Computed side-chain edits in a minibinder against a DUF192 domain-containing protein

The most distinctive residue of the site was W86, the only tryptophan among the target residues that the binder touched. It sat in a loop with K85, K87 and L88. Nearby, a target helix carried F24, F25 and F28 beside the polar N26 and the positively charged R29. Further loops supplied M1, M32, L33, K35, H58, M60 and F61. The site was therefore largely greasy and aromatic, with positive charge at several points. The target was a DUF192 domain-containing protein from an Anaerolineaceae bacterium, and the binder was a 92-residue minibinder. All structures and outcomes described here came from computation, not from experiment, and whether any of these designs really binds is unknown.

Target sequence: MKTIQLRKSSPPRTLLNLKVCDTFFNRFRGLMLTKELAPDGGIMLVGDAESKVNASIHTMFMRYDITVLWLDKDRVLVDKVLAKKWKLYYAPQAPAQYILEMHPDRFDDFAIGDKFEIL

Starting binder sequence: DLTPREDRKLSRAYRYAEENGFSTITAMVAMGLILEVLNAEPEPETDEEIEEEIEEAIEEFEEEREEHPGLPVVDADDLRAIARRVLLEEDD

Computed backbone of the complex, before any changes:
Amino acid sequence: MKTIQLRKSSPPRTLLNLKVCDTFFNRFRGLMLTKELAPDGGIMLVGDAESKVNASIHTMFMRYDITVLWLDKDRVLVDKVLAKKWKLYYAPQAPAQYILEMHPDRFDDFAIGDKFEIL
Amino acid sequence: DLTPREDRKLSRAYRYAEENGFSTITAMVAMGLILEVLNAEPEPETDEEIEEEIEEAIEEFEEEREEHPGLPVVDADDLRAIARRVLLEEDD
């Protein structure tokens, strides 16, 4: 499993260590049944192109709520939600290609328009 | 990250559901239940233990559905059929 480092480009330059989910079943599993998250950890789901439908996620079988960030093709934050566990469907309000899932406490660390860079 | 065993079980569930005309939603819930069984502590080893874990996972889903009205109604018999096919029957 590939792990990447992703950093918010503007101060504070929050750094995330994310596992890449790029297969159908790994995207389905996501963080399901995971007992806890590291504060800087999480996953990144990678789509083939910008989409609202293909960027939709579920939180079925999750043990906790999660911060979800939707990034466009340029890795700019276009939508975010503090996703409640046990929901069938969350979709971004704008097309996204990358989906970051991380610790629920990070929700307020990011704002629409924030840009991320891969290190 | 899915273990190879989990990946194979999910692949079998998805294929079985598609081949037998189960809805995508039913397949998704069944795959989640299968993961719960495979990750149970202690891990079930006998067919009887696996059956018990399947029933407990179905009960848990139905309880969550009652608390979350937006969750779909899924036929428990369909969930059992998929889960038993994958967890109790050799297909490899």

In the starting model, binder helix 1 placed L10, S11 and Y14 against the target's phenylalanines, and E6 formed a salt bridge with R29. Helix 2 covered F28, L33, H58 and F61, while helix 3 and the loop after it met M60, W86 and L88. Each trial below was made on the incumbent, the best design up to that point.

Trial 1 combined D7K, L33M and E64P on the starting design. So, the triple variant versus the incumbent: it was predicted to bind far more weakly, and the incumbent stayed. Before the edits, D7 on helix 1 only grazed F25, L33 on helix 2 lay against the target's F61, and E64 on helix 3 lay against W86. Afterwards the model gave no placement reliable enough to read contacts from. Proline disrupts helices, so E64P may have contributed, but the trial did not separate the three edits.

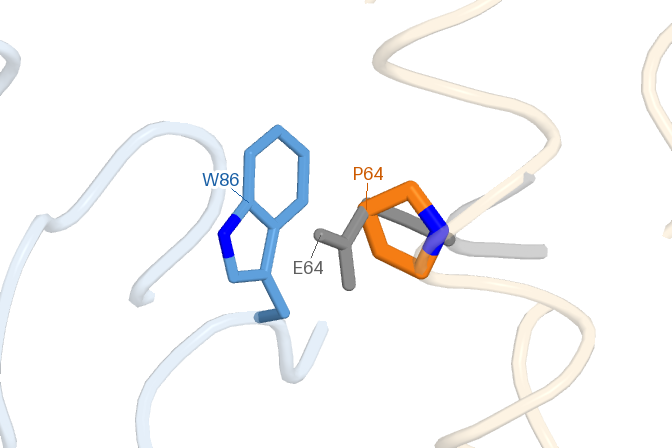
Close-up of E64P near target residue W86, with the old side chain in gray, the new one in orange and the target in blue. Only one of the repeated predictions is pictured each time, with dashes for its possible hydrogen bonds; some don't hold up in repeat predictions, and the text doesn't count them.

Trial 2 combined L2M and S11A. With the incumbent as the baseline, the pair was predicted to raise affinity for the target, and both edits were carried forward. L2, in the loop before helix 1, had touched F25 and R29 and made a hydrogen bond to N26 through its backbone. M2 packed against all three residues. On helix 1, A11 kept the contact that S11 had made with F25. The long, hydrophobic methionine probably suited this mixed patch, though the gain belonged to the pair.

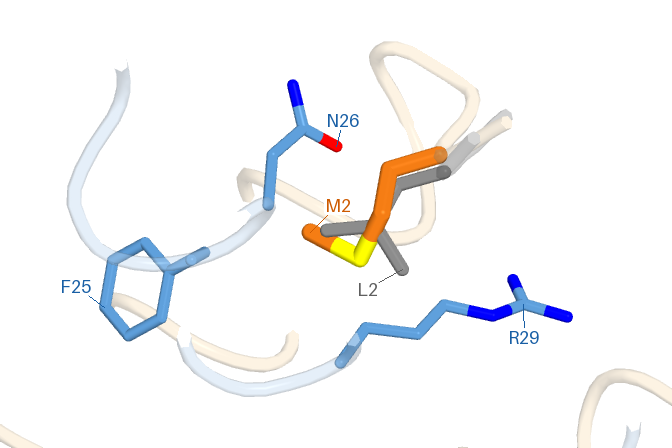
Close-up of L2M with target residues F25, N26 and R29.

Trial 3 combined L35F and E36V, neighbors on helix 2. Binding after the two edits was predicted to be weaker, and neither was kept. L35 had rested on R29; F35 also reached M32 and L33 of the target. V36 held the contacts of E36 with L33 and F61. Elsewhere, however, the E6 salt bridge with R29 disappeared, as did M2's contact with N26 and L10's with F28. The bulkier phenylalanine may have disturbed these neighbors, an effect that the added contacts did not offset.

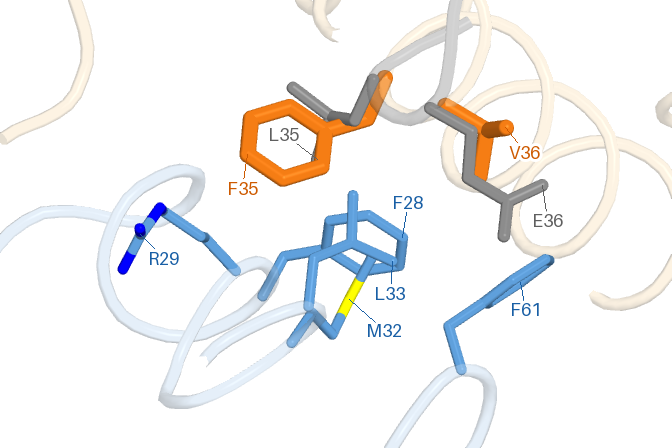
Close-up of L35F and E36V with target residues F28, R29, M32, L33 and F61.

Trial 4 combined E6N and E36K. Carrying both, the binder was expected to attach to the target less firmly, and the incumbent stayed. E6 on helix 1 had paired its negative charge with R29, whereas the neutral N6 held no steady contact. On helix 2, K36 still touched L33 but no longer F61. Contacts from D1 to M1, M2 to N26 and L10 to F28 were lost as well. Loss of the charge pair was a likely factor, but its share could not be told from that of E36K.

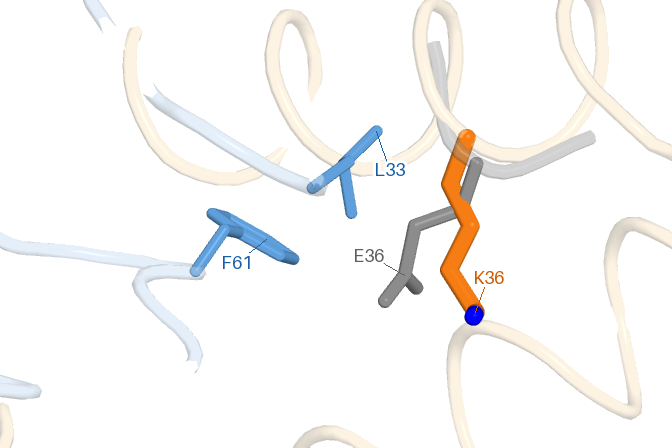
Close-up of E36K with target residues L33 and F61.

Trial 5 combined L35P and L71F. Against the incumbent, the pair was predicted to lose heavily on binding, and it was dropped. L35 had lain against R29 from helix 2, and L71, in the loop after helix 3, had lain against M60 and W86. The edited model offered no trustworthy placement, so the new contacts could not be compared. A proline within helix 2 was a plausible cause, but L71F was not tested apart from it.

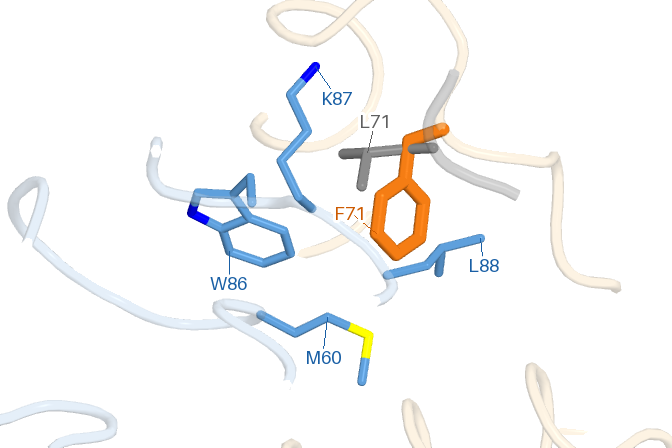
Close-up of L71F with target residues M60, W86, K87 and L88.

Trial 6 combined D1S and E36M. Next to the incumbent, the double variant was predicted to bind the target better, and both edits were carried forward. At the start of the chain, S1 kept D1's contact with M1 and added a backbone hydrogen bond to R29. On helix 2, M36 covered L33 and F61 as E36 had, while M28 lost its contact with M60. An uncharged, greasy side chain probably matched L33 and F61 better than glutamate did, although D1S may have shared in the gain.

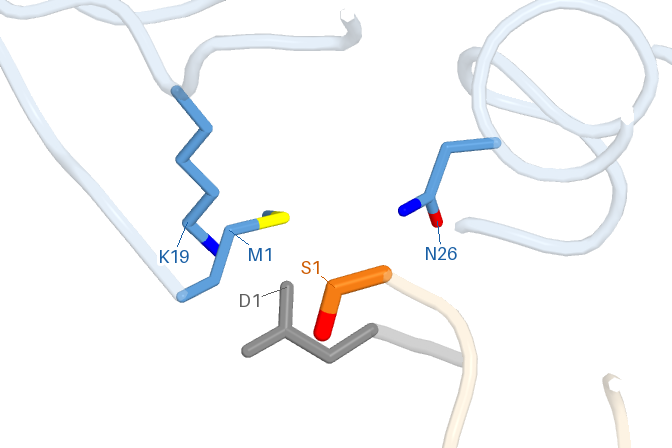
Close-up of D1S with target residues M1, K19 and N26.

Trial 7 combined A11Q, L33I and F61Y. So, the triple variant versus the incumbent: they were predicted to bind about equally, and the incumbent stayed. Q11 still lay on F25. I33 only grazed the target's F61, which L33 had packed against. On helix 3, the binder's F61 had met W86, and Y61 met M60 and the target's F61 as well. M2's backbone hydrogen bond to N26 was lost. Tyrosine kept an aromatic ring at W86, which may have helped to hold the balance.

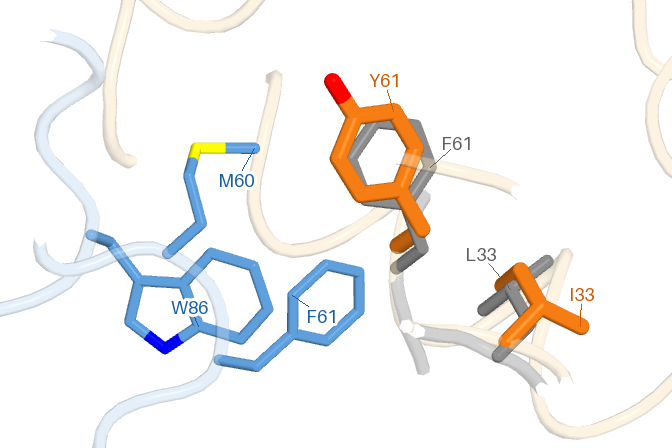
Close-up of F61Y and L33I with target residues M60, F61 and W86.

Trial 8 combined S1N, L10S and L71V. With the incumbent as the baseline, the three edits were predicted to leave affinity about where it was, and none was kept. N1 stayed on M1 but lost the backbone hydrogen bond to R29. S10, on helix 1, kept F25 and gave up F28. V71 held both M60 and W86, as a smaller but still greasy side chain could. M28 regained M60 and H68 reached K85, while M2 lost N26 and L35 lost R29. These gains and losses may have roughly canceled.

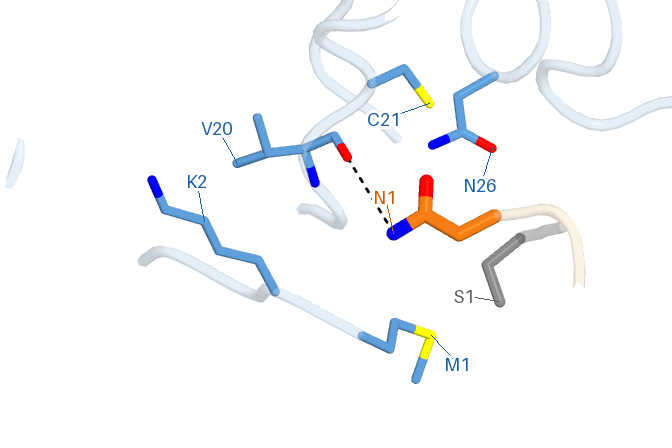
Close-up of S1N with target residues M1, K2, V20, C21 and N26.

Trial 9 combined A27I on helix 2 and A81R on helix 4. Binding after these edits was predicted to be stronger, and both were carried forward. Neither position held a steady contact with the target before or after the change, and no other contact was seen to shift. The interface therefore did not explain the gain, and the trial did not show which edit mattered.

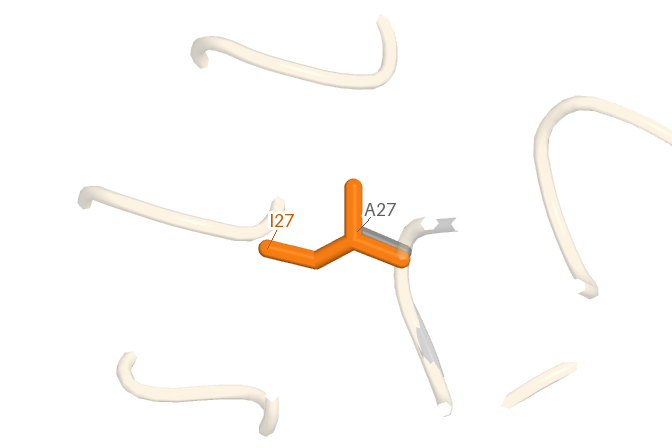
Close-up of A27I, with no target residue near enough to be drawn.

Trial 10 combined D7N, E64A and A83V. Carrying them, the binder was expected to attach to the target more firmly, and all three edits were carried forward. N7 grazed F25 just as D7 had, and V83 on helix 4, like A83, stood clear of the target. A64 kept the contact with W86 using a smaller, uncharged side chain. E41, in the loop after helix 2, now formed a salt bridge with K35. That pairing of opposite charges may have helped, but the contacts did not assign the gain to any one edit.

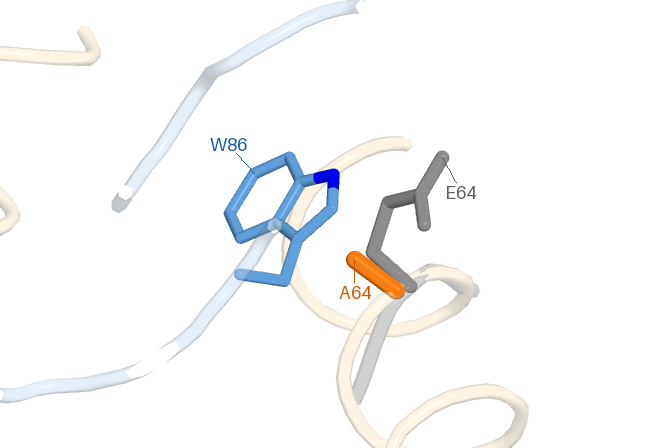
Close-up of E64A with target residue W86.

Trial 11 combined G32A and F61S. Against the incumbent, the pair was predicted to lose heavily on binding, and it was dropped. A32, on helix 2, packed against the target's F61, where G32 had only brushed it and F28. On helix 3, S61 touched the target's F61 but no longer W86. L71 also left W86, L10 left F28 and N39 left L33. Serine is small and polar, so losing the aromatic ring beside W86 probably hurt, though G32A was not ruled out.

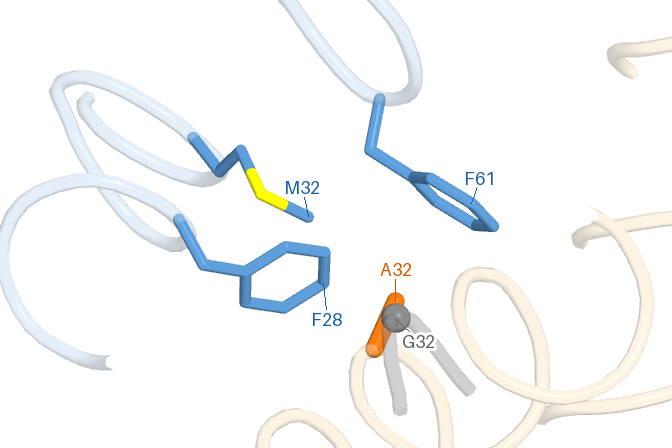
Close-up of G32A with target residues F28, M32 and F61.

Trial 12 combined A11L and L35M. Next to the incumbent, the double variant was predicted to bind the target worse, and the incumbent stayed. L11 still lay on F25, and M35 still lay on R29. The only contact seen to go was M2's with N26. That was a thin explanation, and the cause remained open.

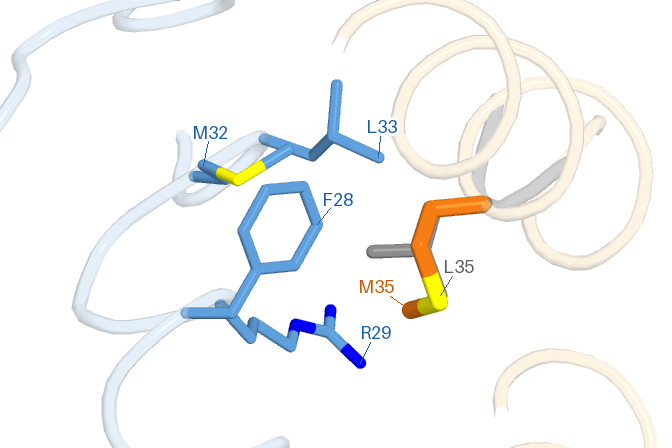
Close-up of L35M with target residues F28, R29, M32 and L33.

Trial 13 combined M28N and L35N, both on helix 2. So, the double variant versus the incumbent: it was predicted to bind far more weakly, and neither edit was kept. M28 had spanned F28 and H58, but N28 kept only F28. N35 merely skimmed R29 and its surroundings. S1 gained a backbone hydrogen bond to R29, while L10 lost F28 and E41 lost its salt bridge with K35. Two shorter, polar side chains probably covered this greasy surface poorly.

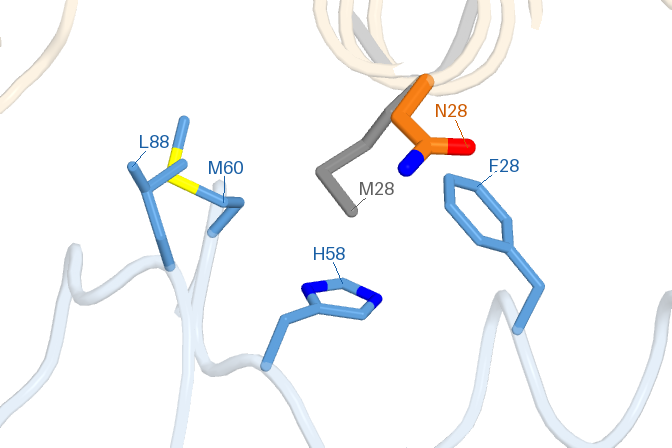
Close-up of M28N with target residues F28, H58, M60 and L88.

Trial 14 combined M28Y and L35F. With the incumbent as the baseline, the pair was predicted to lower affinity for the target by a wide margin, and it was not adopted. Y28 held F28 but not H58. F35 stayed on R29 and added L33. Both salt bridges, E6 with R29 and E41 with K35, were absent, and N39 lost L33. The larger aromatic side chains may have fitted too tightly here, but the two edits were not separated.

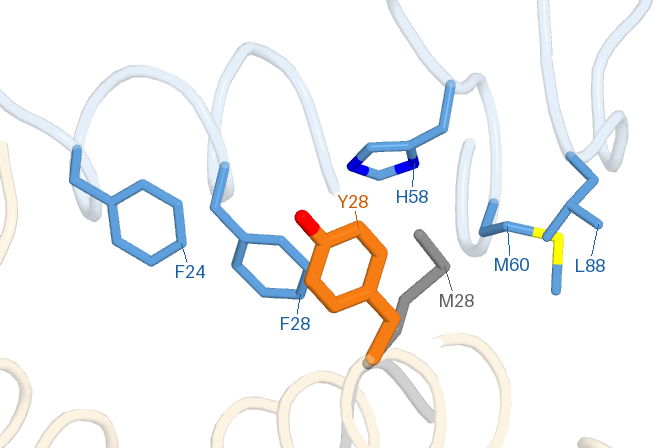
Close-up of M28Y with target residues F24, F28, H58, M60 and L88.

Trial 15 combined L35Q and M36E. Binding after these edits was predicted to be much weaker, and the incumbent stayed. Q35 kept R29, but E36 kept only F61 where M36 had also covered L33. M2 lost N26, L10 lost F28 and H68 lost K85. Placing polarity and charge against greasy L33 and F61 was a likely cost, shared in unknown measure between the edits.

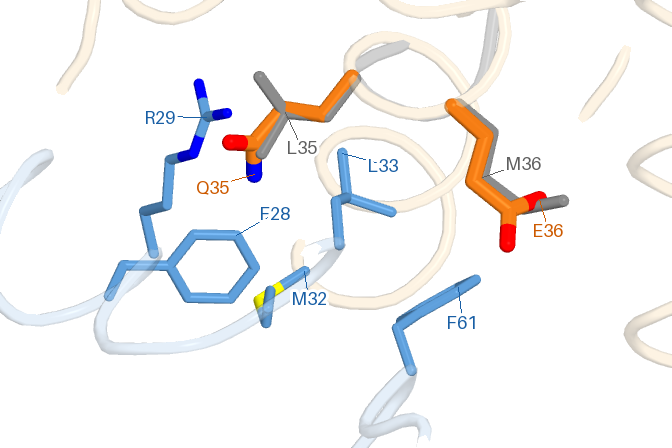
Close-up of L35Q and M36E with target residues F28, R29, M32, L33 and F61.

Trial 16 combined A11F and N39Q. Carrying both, the binder was expected to attach to the target with about equal firmness, and the incumbent stayed. F11 remained on F25. Near the end of helix 2, Q39 held N39's contact with L33 and added a hydrogen bond to R29, while E41 lost its salt bridge with K35. The new polar contact may have offset the lost charge pair.

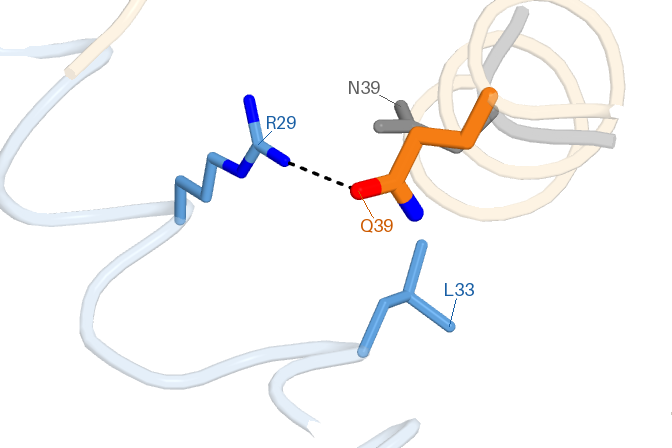
Close-up of N39Q with target residues R29 and L33.

Trial 17 combined N7A and P72M. Against the incumbent, the pair was predicted to lose heavily on binding, and it was dropped. A7 grazed F25 as N7 had. In the loop after helix 3, P72 had rested on L88, but M72 found no steady contact. L71 moved onto L88, and the side chain of H68 made a hydrogen bond to the backbone of W86. Against that, M2 lost N26, N39 lost L33 and E41 lost K35. The lost contacts probably outweighed the new ones.

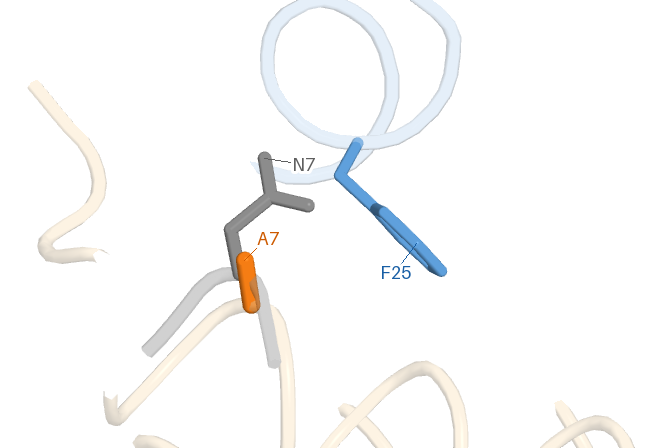
Close-up of N7A with target residue F25.

Trial 18 combined V29K and L33I on helix 2. Next to the incumbent, the double variant was predicted to bind the target far worse, and neither edit was kept. V29 had brushed the target's F61, and K29 brushed M60 too. I33 grazed F61 where L33 had packed, and L10 lost F28. A charged lysine beside greasy M60 and F61 was the likelier fault, since L33I had earlier been part of an even result, but this was not isolated.

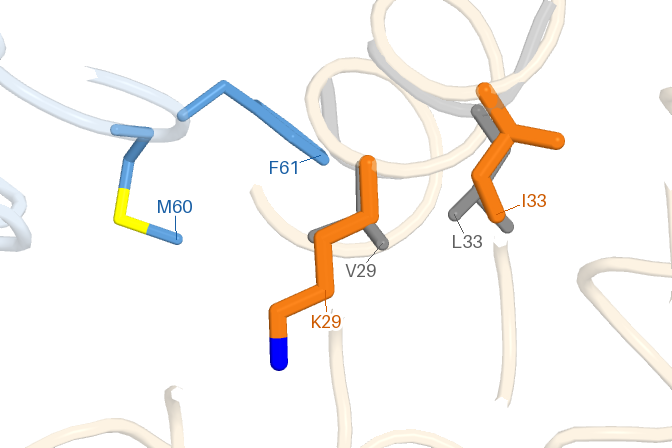
Close-up of V29K and L33I with target residues M60 and F61.

Trial 19 combined M2F and E41G. So, the double variant versus the incumbent: it was predicted to bind far more weakly, and the incumbent stayed. M2 had packed on F25, N26 and R29, whereas F2 only skimmed N26 and R29. G41, with no side chain to carry charge, lost the salt bridge with K35. L10 also lost F28, and N39 lost L33. Both edits removed contacts, so the loss could not be divided between them.

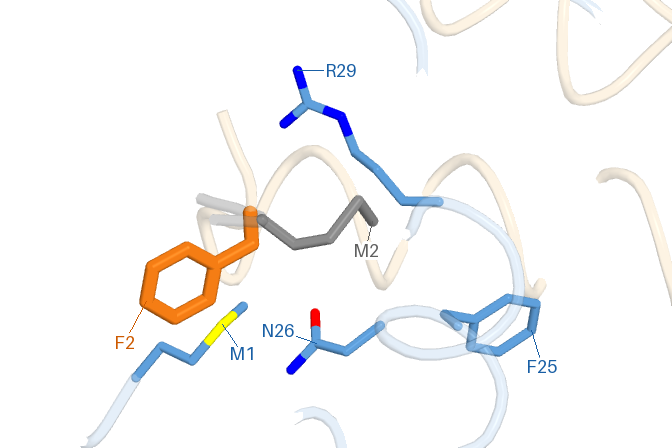
Close-up of M2F with target residues M1, F25, N26 and R29.

The overall best was the incumbent formed in trial 10, carrying D1S, L2M, D7N, S11A, A27I, E36M, E64A, A81R and A83V. It was predicted to bind far better than the starting design, with a confidently modeled interface.

Final binder sequence: SMTPRENRKLARAYRYAEENGFSTITIMVAMGLILMVLNAEPEPETDEEIEEEIEEAIEEFEEAREEHPGLPVVDADDLRRIVRRVLLEEDD

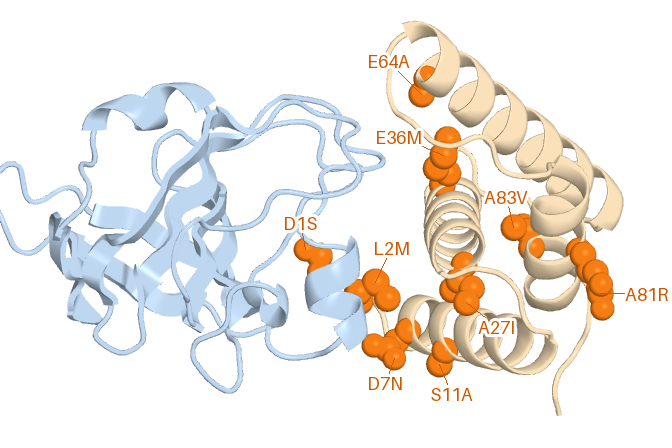
The whole final complex, with the target in pale blue, the binder in pale orange and the side chains that differ from the start as orange spheres.

Taken together, the predictions favored a binder that covered this target's aromatic surface with medium-sized greasy side chains and kept a few well-placed charges. Around F25, N26 and R29 they favored methionine at position 2 and a negative charge at E6. Position 11 was more forgiving: alanine, glutamine and phenylalanine appeared in designs predicted to be about equal. On helix 2, they favored M28 against F28 and H58, L35 against R29, and M36 against L33 and F61. Every trial that changed L35 was predicted to do worse, though always with a second edit present. Polar or charged side chains at 28, 35 and 36 were best avoided, as was proline within the helices.

At W86, an aromatic side chain at position 61 and a greasy one at 71 looked suitable, with the small A64 beside them, and P72 was best left on L88. E41 offered K35 a matching charge, but one variant without that salt bridge was predicted to hold level, so its weight was uncertain. The gain with A27I and A81R was a reminder that changes away from the interface can also matter in prediction, for reasons that the contacts do not reveal.